The target was DNA-directed RNA polymerase subunit Rpo4: MVTSSEQSGKIISLVEAKNILKKISKERKELLYEQKIALEHAEAFAKLSAKQTKGLIAELMKLDHVEEIHAYKITDILPKNEDDVKAIFAKERYTPNDKEVKNILEIVNKYSLE

The starting antibody Fv, numbered sequentially along each chain, was: VH: EVQLVQSGAEVKKPGASVKVSCKASGYTFTSIYLYWVRQAPGQGLEWIGEIFGDNDYTNFNEKFKSRATLTVDTSTSTAYLELSSLRSEDTAVYYCARIKKSSYWGQGTLVTVSS VL: DIQMTQSPSSLSASVGDRVTITCKASQNIGILLAWFQQKPGKAPKGLIYSIDTLQSGVPSRFSGSGSGTDFTLTISSLQPEDFATYYCQQYGYGRSTFGQGTKVEIK

Folding the sequences together gives this model.
Amino acid sequence: MVTSSEQSGKIISLVEAKNILKKISKERKELLYEQKIALEHAEAFAKLSAKQTKGLIAELMKLDHVEEIHAYKITDILPKNEDDVKAIFAKERYTPNDKEVKNILEIVNKYSLE
Amino acid sequence: EVQLVQSGAEVKKPGASVKVSCKASGYTFTSIYLYWVRQAPGQGLEWIGEIFGDNDYTNFNEKFKSRATLTVDTSTSTAYLELSSLRSEDTAVYYCARIKKSSYWGQGTLVTVSS
Amino acid sequence: DIQMTQSPSSLSASVGDRVTITCKASQNIGILLAWFQQKPGKAPKGLIYSIDTLQSGVPSRFSGSGSGTDFTLTISSLQPEDFATYYCQQYGYGRSTFGQGTKVEIK
């Protein structure tokens, strides 16, 4: 679930990458082979619309221990339980407390079910 | 330490626009997440809207949606509120605020709208 | 929109008193709730965020509690510098709303 910056140095989500590749395909009618593989990968893993993704990232960023990279990971993974959330932070110096873990799940459910 | 420094007081006539700036310092990241609040004389706090600059995310109180614009210049860590079609009831102190980890408020910008 | 209702709108208290201010949300707001102090002519000052996390430099006599829709700010022993107006704020769900404020005055 790796997202990467392109020309602006900006982190993008799998959903944003998917939408970019779909736009290129629609405009050109044919993707390059590498682009086709990337689109298939993004479609297999991206679950939210671009609008939902932006809203989810913004809401998660209001939480103390959720930095930008964490918000993008959470949005790409859409954790379903506390263990999944804790795994996202496993390599971090800061570990979200139980209230934050539960709130992350509440936020994810709110945006992903809407 | 987070500090938010706002532009100075403004006097405007009805129908004009105002642009208030809010310069953030004391944190480094690729985005600025801020909200804007105003307080009319003798009144409580009224939320105007919020912006997360690197995410192109904005959201507004419906009352202001048609007249307010929020922008961020990440290269200077400065946020802007522009409010158009000013009326006398827009006379207020306008604040920017940050809500992550701790709540920090700018010092406020008095905007006076009078004939 | 989420409405925040504070109680009481004002109160009179003496130094040393325990003061409790409540804030009720029109729906469940999670943990994104903050409390502010404002003195006349000054910008609001943050006291508490995430329901119960004390902001750095804020005296320990201030505490927050609550969940769901019902939230409380408590000042355990009121000091002369605590006479001010207090506001709650919910800042989640892509919006923010404030309570109408509670003025704490000297009795």

The structures and binding effects here are all model predictions, and experiments might show something different.

In the first design, aspartate in place of heavy Ile99 appeared detrimental to predicted binding. This CDR-H3 isoleucine had only grazed the target's Lys62, and with aspartate the complex could not be modelled reliably. An acid near a lysine may sound attractive, but perhaps the site needed a nonpolar side chain to support the loop. The starting design remained the current lead.

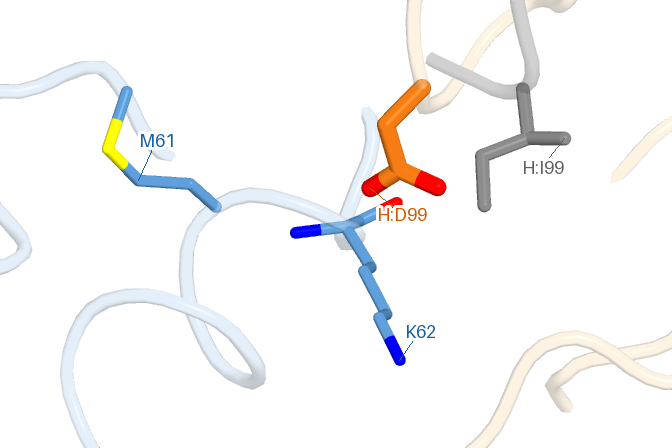
Aspartate in place of heavy Ile99 near target Met61 and Lys62, with the old side chain gray, the new one orange and target residues blue. These views use one predicted model apiece and draw its polar contacts as dashes; the description keeps to bonds found in a majority of the models.

Next, consider leucine in place of heavy Tyr33, together with threonine in place of light Asp52. Predicted affinity rose above that of the current lead. In CDR-H1, leucine gave up the tyrosine's hydrogen bond to the target's Lys62 but still lay against that lysine and also met Ala58. Threonine lost the aspartate's salt bridge to target Lys99, and light Ile31 lost a backbone hydrogen bond. Better nonpolar packing may have outweighed those losses, though neither mutation was tested alone. Both were carried forward.

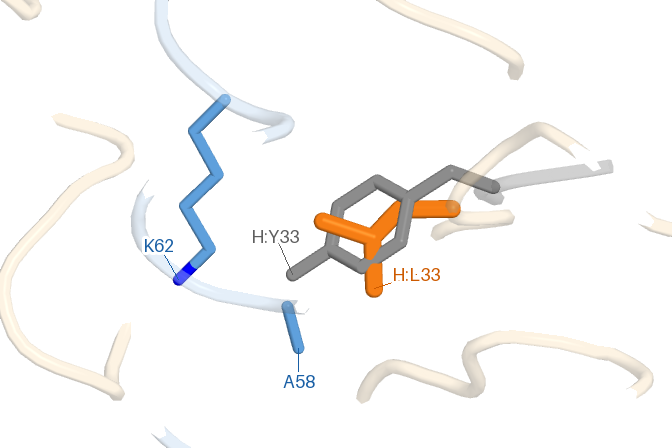
Leucine in place of heavy Tyr33, with target Ala58 and Lys62.

Applied to this new lead, tyrosine in place of heavy Phe29 was predicted to be neutral for binding. Neither ring made lasting contact with the target, so the added hydroxyl apparently had nothing to offer the interface. Phenylalanine stayed.

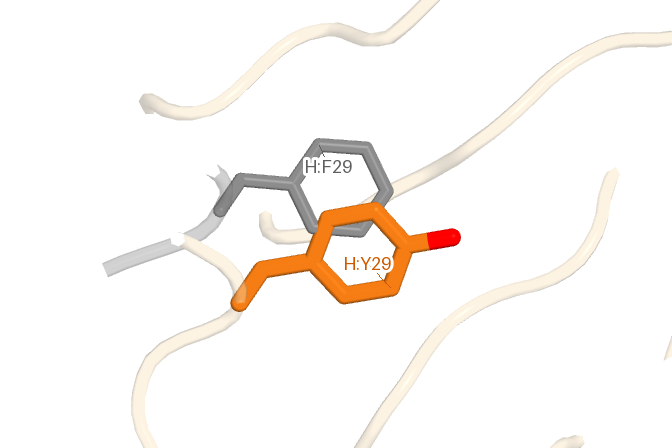
Tyrosine in place of heavy Phe29, with no target residue close enough to draw.

Let's talk about leucine in place of heavy Thr28, with proline in place of heavy Phe52. The pair hurt predicted binding. Position 28 was out of contact before and after, whereas the CDR-H2 phenylalanine had rested on the target's Ile57, Ala58 and Met61, none of which proline reached. Uncovering that hydrophobic patch was the likelier cause, although the mutations came together. Both were dropped.

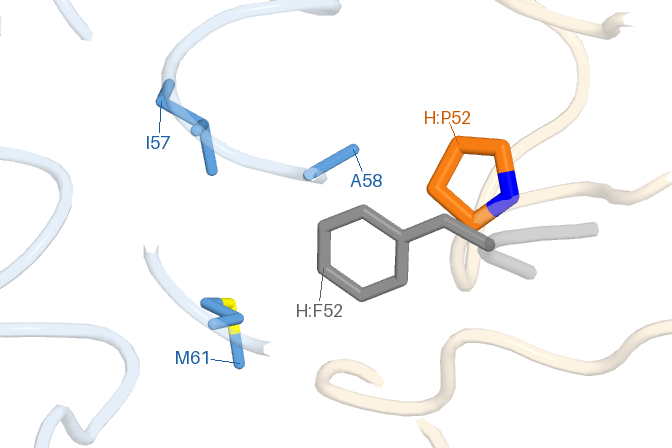
Proline in place of heavy Phe52, with target Ile57, Ala58 and Met61.

With phenylalanine in place of both light Gly30 and light Tyr93, predicted engagement was comparable to the current lead. The new ring at 30 settled against the target's Lys102, Asn103 and Glu106. At 93, the side chain's grip on target Lys110 gave way to a backbone hydrogen bond, while the backbone bond to Glu59 survived. Gains and losses may have cancelled, or both may have mattered little. The lead was unchanged.

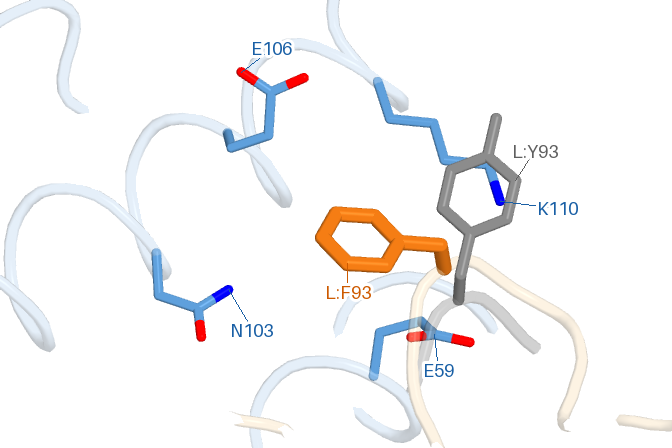
Phenylalanine in place of light Tyr93, with target Glu59, Asn103, Glu106 and Lys110.

Asparagine in place of light Ser50, combined with tryptophan in place of light Tyr91, appeared detrimental to modelled binding. Tyr91 had leaned on the target's Lys62 and hydrogen-bonded to it through the backbone. Tryptophan merely brushed that lysine, and asparagine made only a glancing contact with target Asp64. Heavy Leu33, heavy Lys100 and light Leu32 lost packing too, so the larger ring may have pushed the surfaces apart, though its effect was not isolated. Neither mutation was kept.

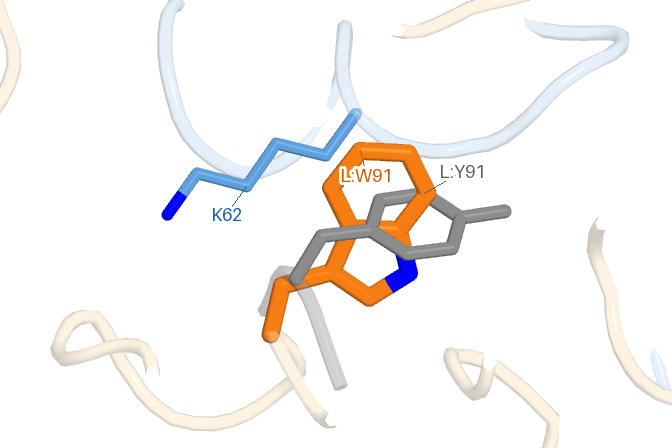
Tryptophan in place of light Tyr91, with target Lys62.

Now consider glutamine in place of heavy Glu50. Predicted affinity fell far below that of the current lead. The glutamate had formed a salt bridge with the target's Lys62, and with glutamine no dependable binding arrangement emerged. These side chains are nearly the same size and shape, which pointed to the negative charge as the thing that mattered. Glutamate was retained.

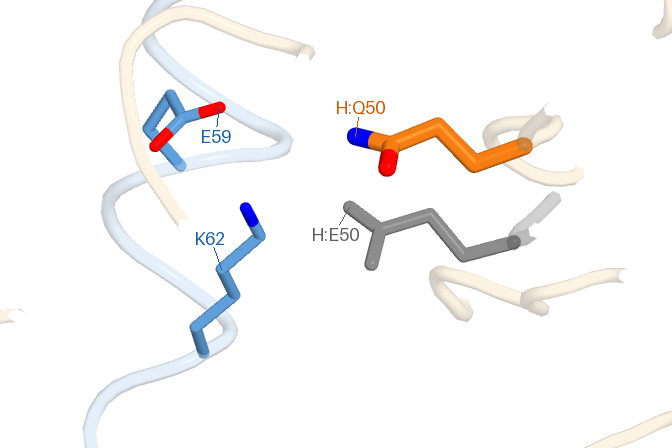
Glutamine in place of heavy Glu50, with target Glu59 and Lys62.

Applied to the same lead, lysine in place of heavy Asp54 was predicted to be highly beneficial. The aspartate had offered a backbone hydrogen bond to the target's Lys10, and in the starting design it had sat close to the like charge of target Glu68. Lysine instead lay along Glu68 and formed a salt bridge with it. Giving that acid an opposite charge probably explained the gain, and this design became the current lead.

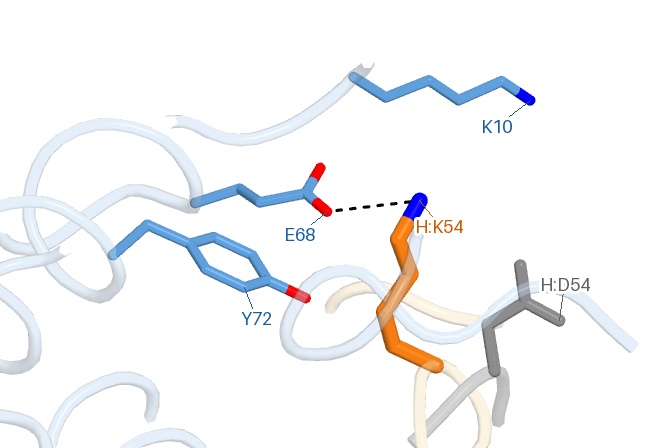
Lysine in place of heavy Asp54, with target Lys10, Glu68 and Tyr72.

Let's turn to tryptophan in place of heavy Tyr35. It weakened predicted binding. Tyrosine had only skimmed the target's Lys62, and tryptophan found no steady partner. Despite some gains elsewhere, heavy Lys100 lost its packing on target Met61, and heavy Lys101 lost its backbone hydrogen bond to target Asp64. The extra bulk may have displaced CDR-H3, where both lysines sit. The mutation was discarded.

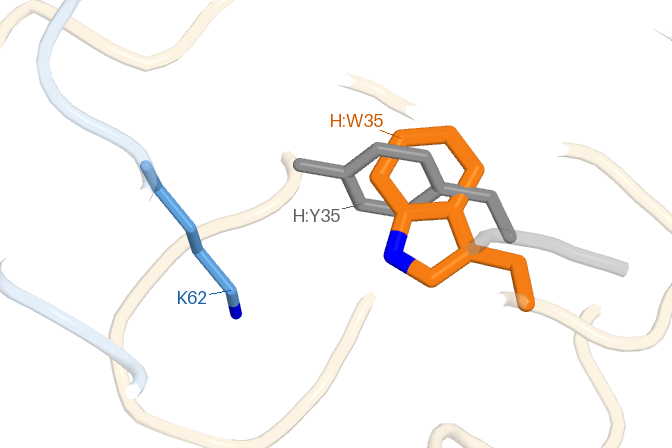
Tryptophan in place of heavy Tyr35, with target Lys62.

The effect of glutamine in place of light Gly30 was to leave predicted engagement about level with the current lead. Glutamine reached the target's Lys102, Asn103 and Glu106, hydrogen-bonding to the last, while neighbouring light Ile31 lost packing. As with the earlier phenylalanine, filling this CDR-L1 space seemed to add contacts without any net benefit. Glycine stayed.

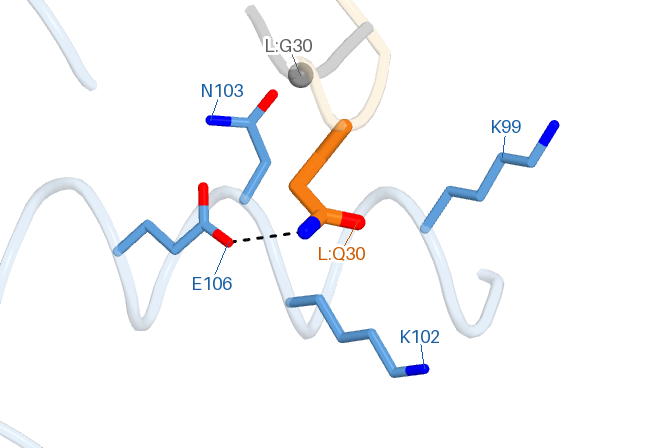
Glutamine in place of light Gly30, with target Lys99, Lys102, Asn103 and Glu106.

Arginine in place of heavy Glu50 appeared severely detrimental to predicted binding. In the current lead, the glutamate sat near the target's Glu59, so a positive charge might have seemed helpful. But the swap removed the partner of target Lys62, and again the complex could not be placed with confidence. As with glutamine, losing that salt bridge was the likely problem, and the lead stood.

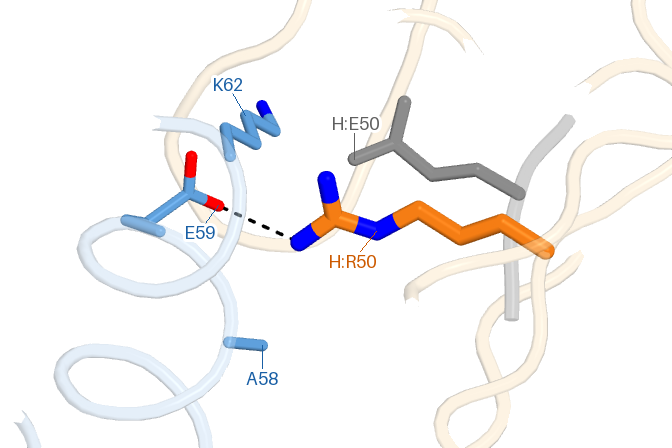
Arginine in place of heavy Glu50, with target Ala58, Glu59 and Lys62.

Consider lysine in place of light Gly94. Computed affinity was neither appreciably raised nor lowered. This CDR-L3 position kept its backbone hydrogen bond to the target's Glu59, and the new side chain met Tyr111 and formed a salt bridge with Glu114, while light Tyr93 lost its own bond to Glu59. Glu114 ends the target chain, where an ion pair may be too mobile and exposed to add much. The lysine was not kept.

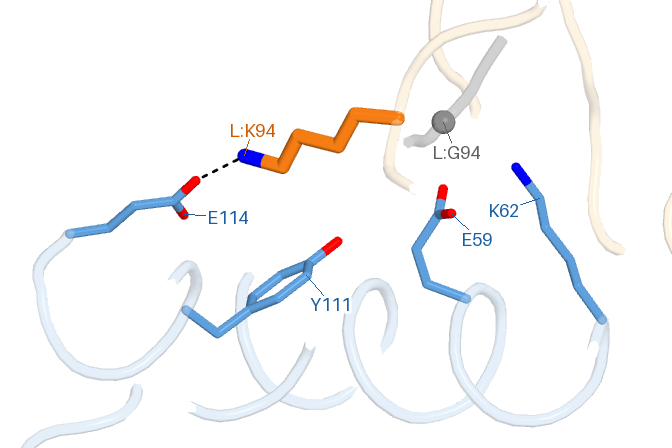
Lysine in place of light Gly94, with target Glu59, Lys62, Tyr111 and Glu114.

Applied to the current lead, glutamate in place of light Leu32 was predicted to be beneficial. Leucine had rested on the target's Lys62 and Leu63. Glutamate shifted to Leu63 and Asp64 and hydrogen-bonded to the Asp64 backbone. Light Tyr91 also gained packing and a hydrogen bond with Asp64, and light Gly92 gained a backbone bond to target Asn103. This network apparently outweighed the new acid's closeness to Asp64 and Glu100, as well as some lost CDR-H3 contacts. The design became the current lead.

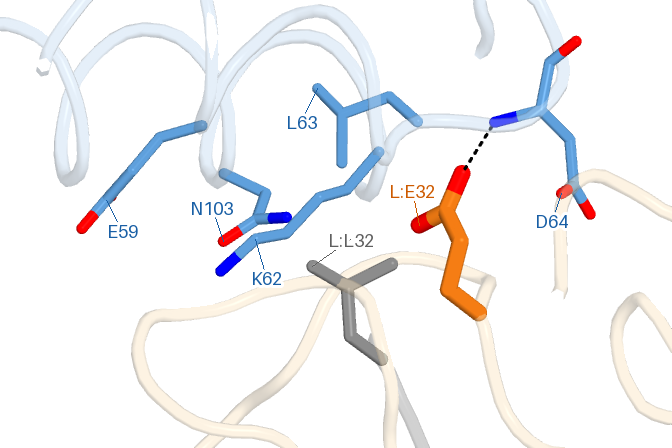
Glutamate in place of light Leu32, with target Glu59, Lys62, Leu63, Asp64 and Asn103.

Let's talk about phenylalanine in place of heavy Glu50, with aspartate in place of light Tyr93. Together they hurt predicted binding badly. Phenylalanine could lie against the target's Lys62 but could not pair with its charge. Aspartate traded the tyrosine's packing on target Glu106, Ile107 and Lys110 for a backbone hydrogen bond to Lys110. The result echoed the other Glu50 replacements, although losing the ring at 93 may have contributed. Both were dropped.

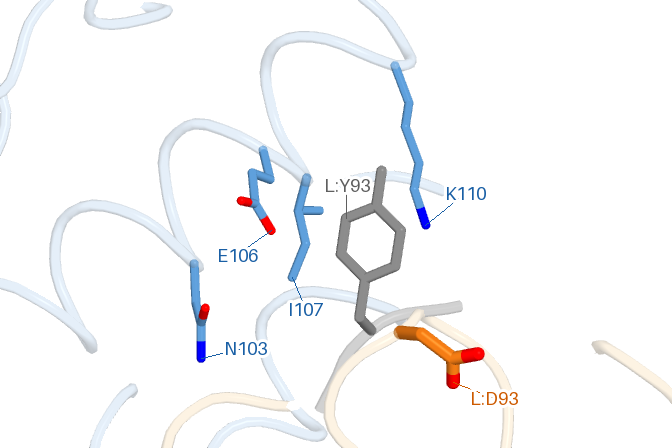
Aspartate in place of light Tyr93, with target Asn103, Glu106, Ile107 and Lys110.

With phenylalanine in place of light Tyr91, predicted engagement was reduced relative to the current lead. The ring still sat on the target's Asp64, but without the hydroxyl the hydrogen bond was gone, and light Gly92 lost its bond to target Asn103. Along with the earlier tryptophan design, this suggested that tyrosine offered a useful combination of size and polarity. It was retained.

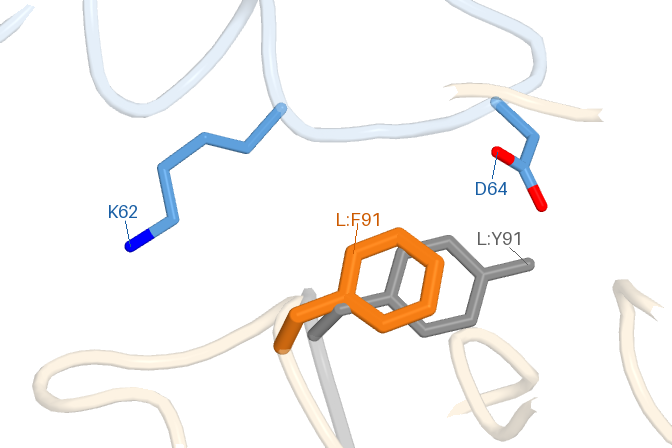
Phenylalanine in place of light Tyr91, with target Lys62 and Asp64.

The best design overall thus carried leucine in place of heavy Tyr33, lysine in place of heavy Asp54, threonine in place of light Asp52 and glutamate in place of light Leu32. Its interface was modelled with confidence, and it was predicted to bind far better than the starting antibody.

Its sequence was: VH: EVQLVQSGAEVKKPGASVKVSCKASGYTFTSILLYWVRQAPGQGLEWIGEIFGKNDYTNFNEKFKSRATLTVDTSTSTAYLELSSLRSEDTAVYYCARIKKSSYWGQGTLVTVSS VL: DIQMTQSPSSLSASVGDRVTITCKASQNIGIELAWFQQKPGKAPKGLIYSITTLQSGVPSRFSGSGSGTDFTLTISSLQPEDFATYYCQQYGYGRSTFGQGTKVEIK

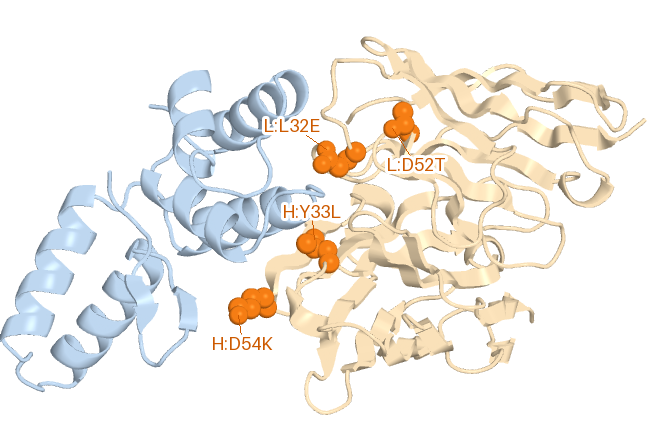
The whole final complex, with the target pale blue, the binder pale orange and the side chains that differ from the start as orange spheres.

So what did this target want? Above all, the predictions favored matched charges, with glutamate at heavy 50 for the target's Lys62 and lysine at heavy 54 for its Glu68. They favored nonpolar cover over the helix bearing target Ala58 and Met61, supplied by heavy Leu33, Phe52 and Tyr57. Around the target's Asp64 loop they favored hydrogen bonds, from light Glu32, Ser50 and Tyr91 and heavy Lys100 and Lys101. An aromatic ring at light 93, beside target Lys110, also seemed worth keeping.

The predictions argued against removing the charge at heavy 50, putting an acid at heavy 99, or losing the hydroxyl at light 91. Designs with tryptophan at heavy 35 or light 91, or proline at heavy 52, also fared worse. Extra contacts from light 30 and 94 brought no clear gain, so the predictions favored refining the chemistry around the target's Lys62, Asp64 and Glu68 over simply touching more of its surface.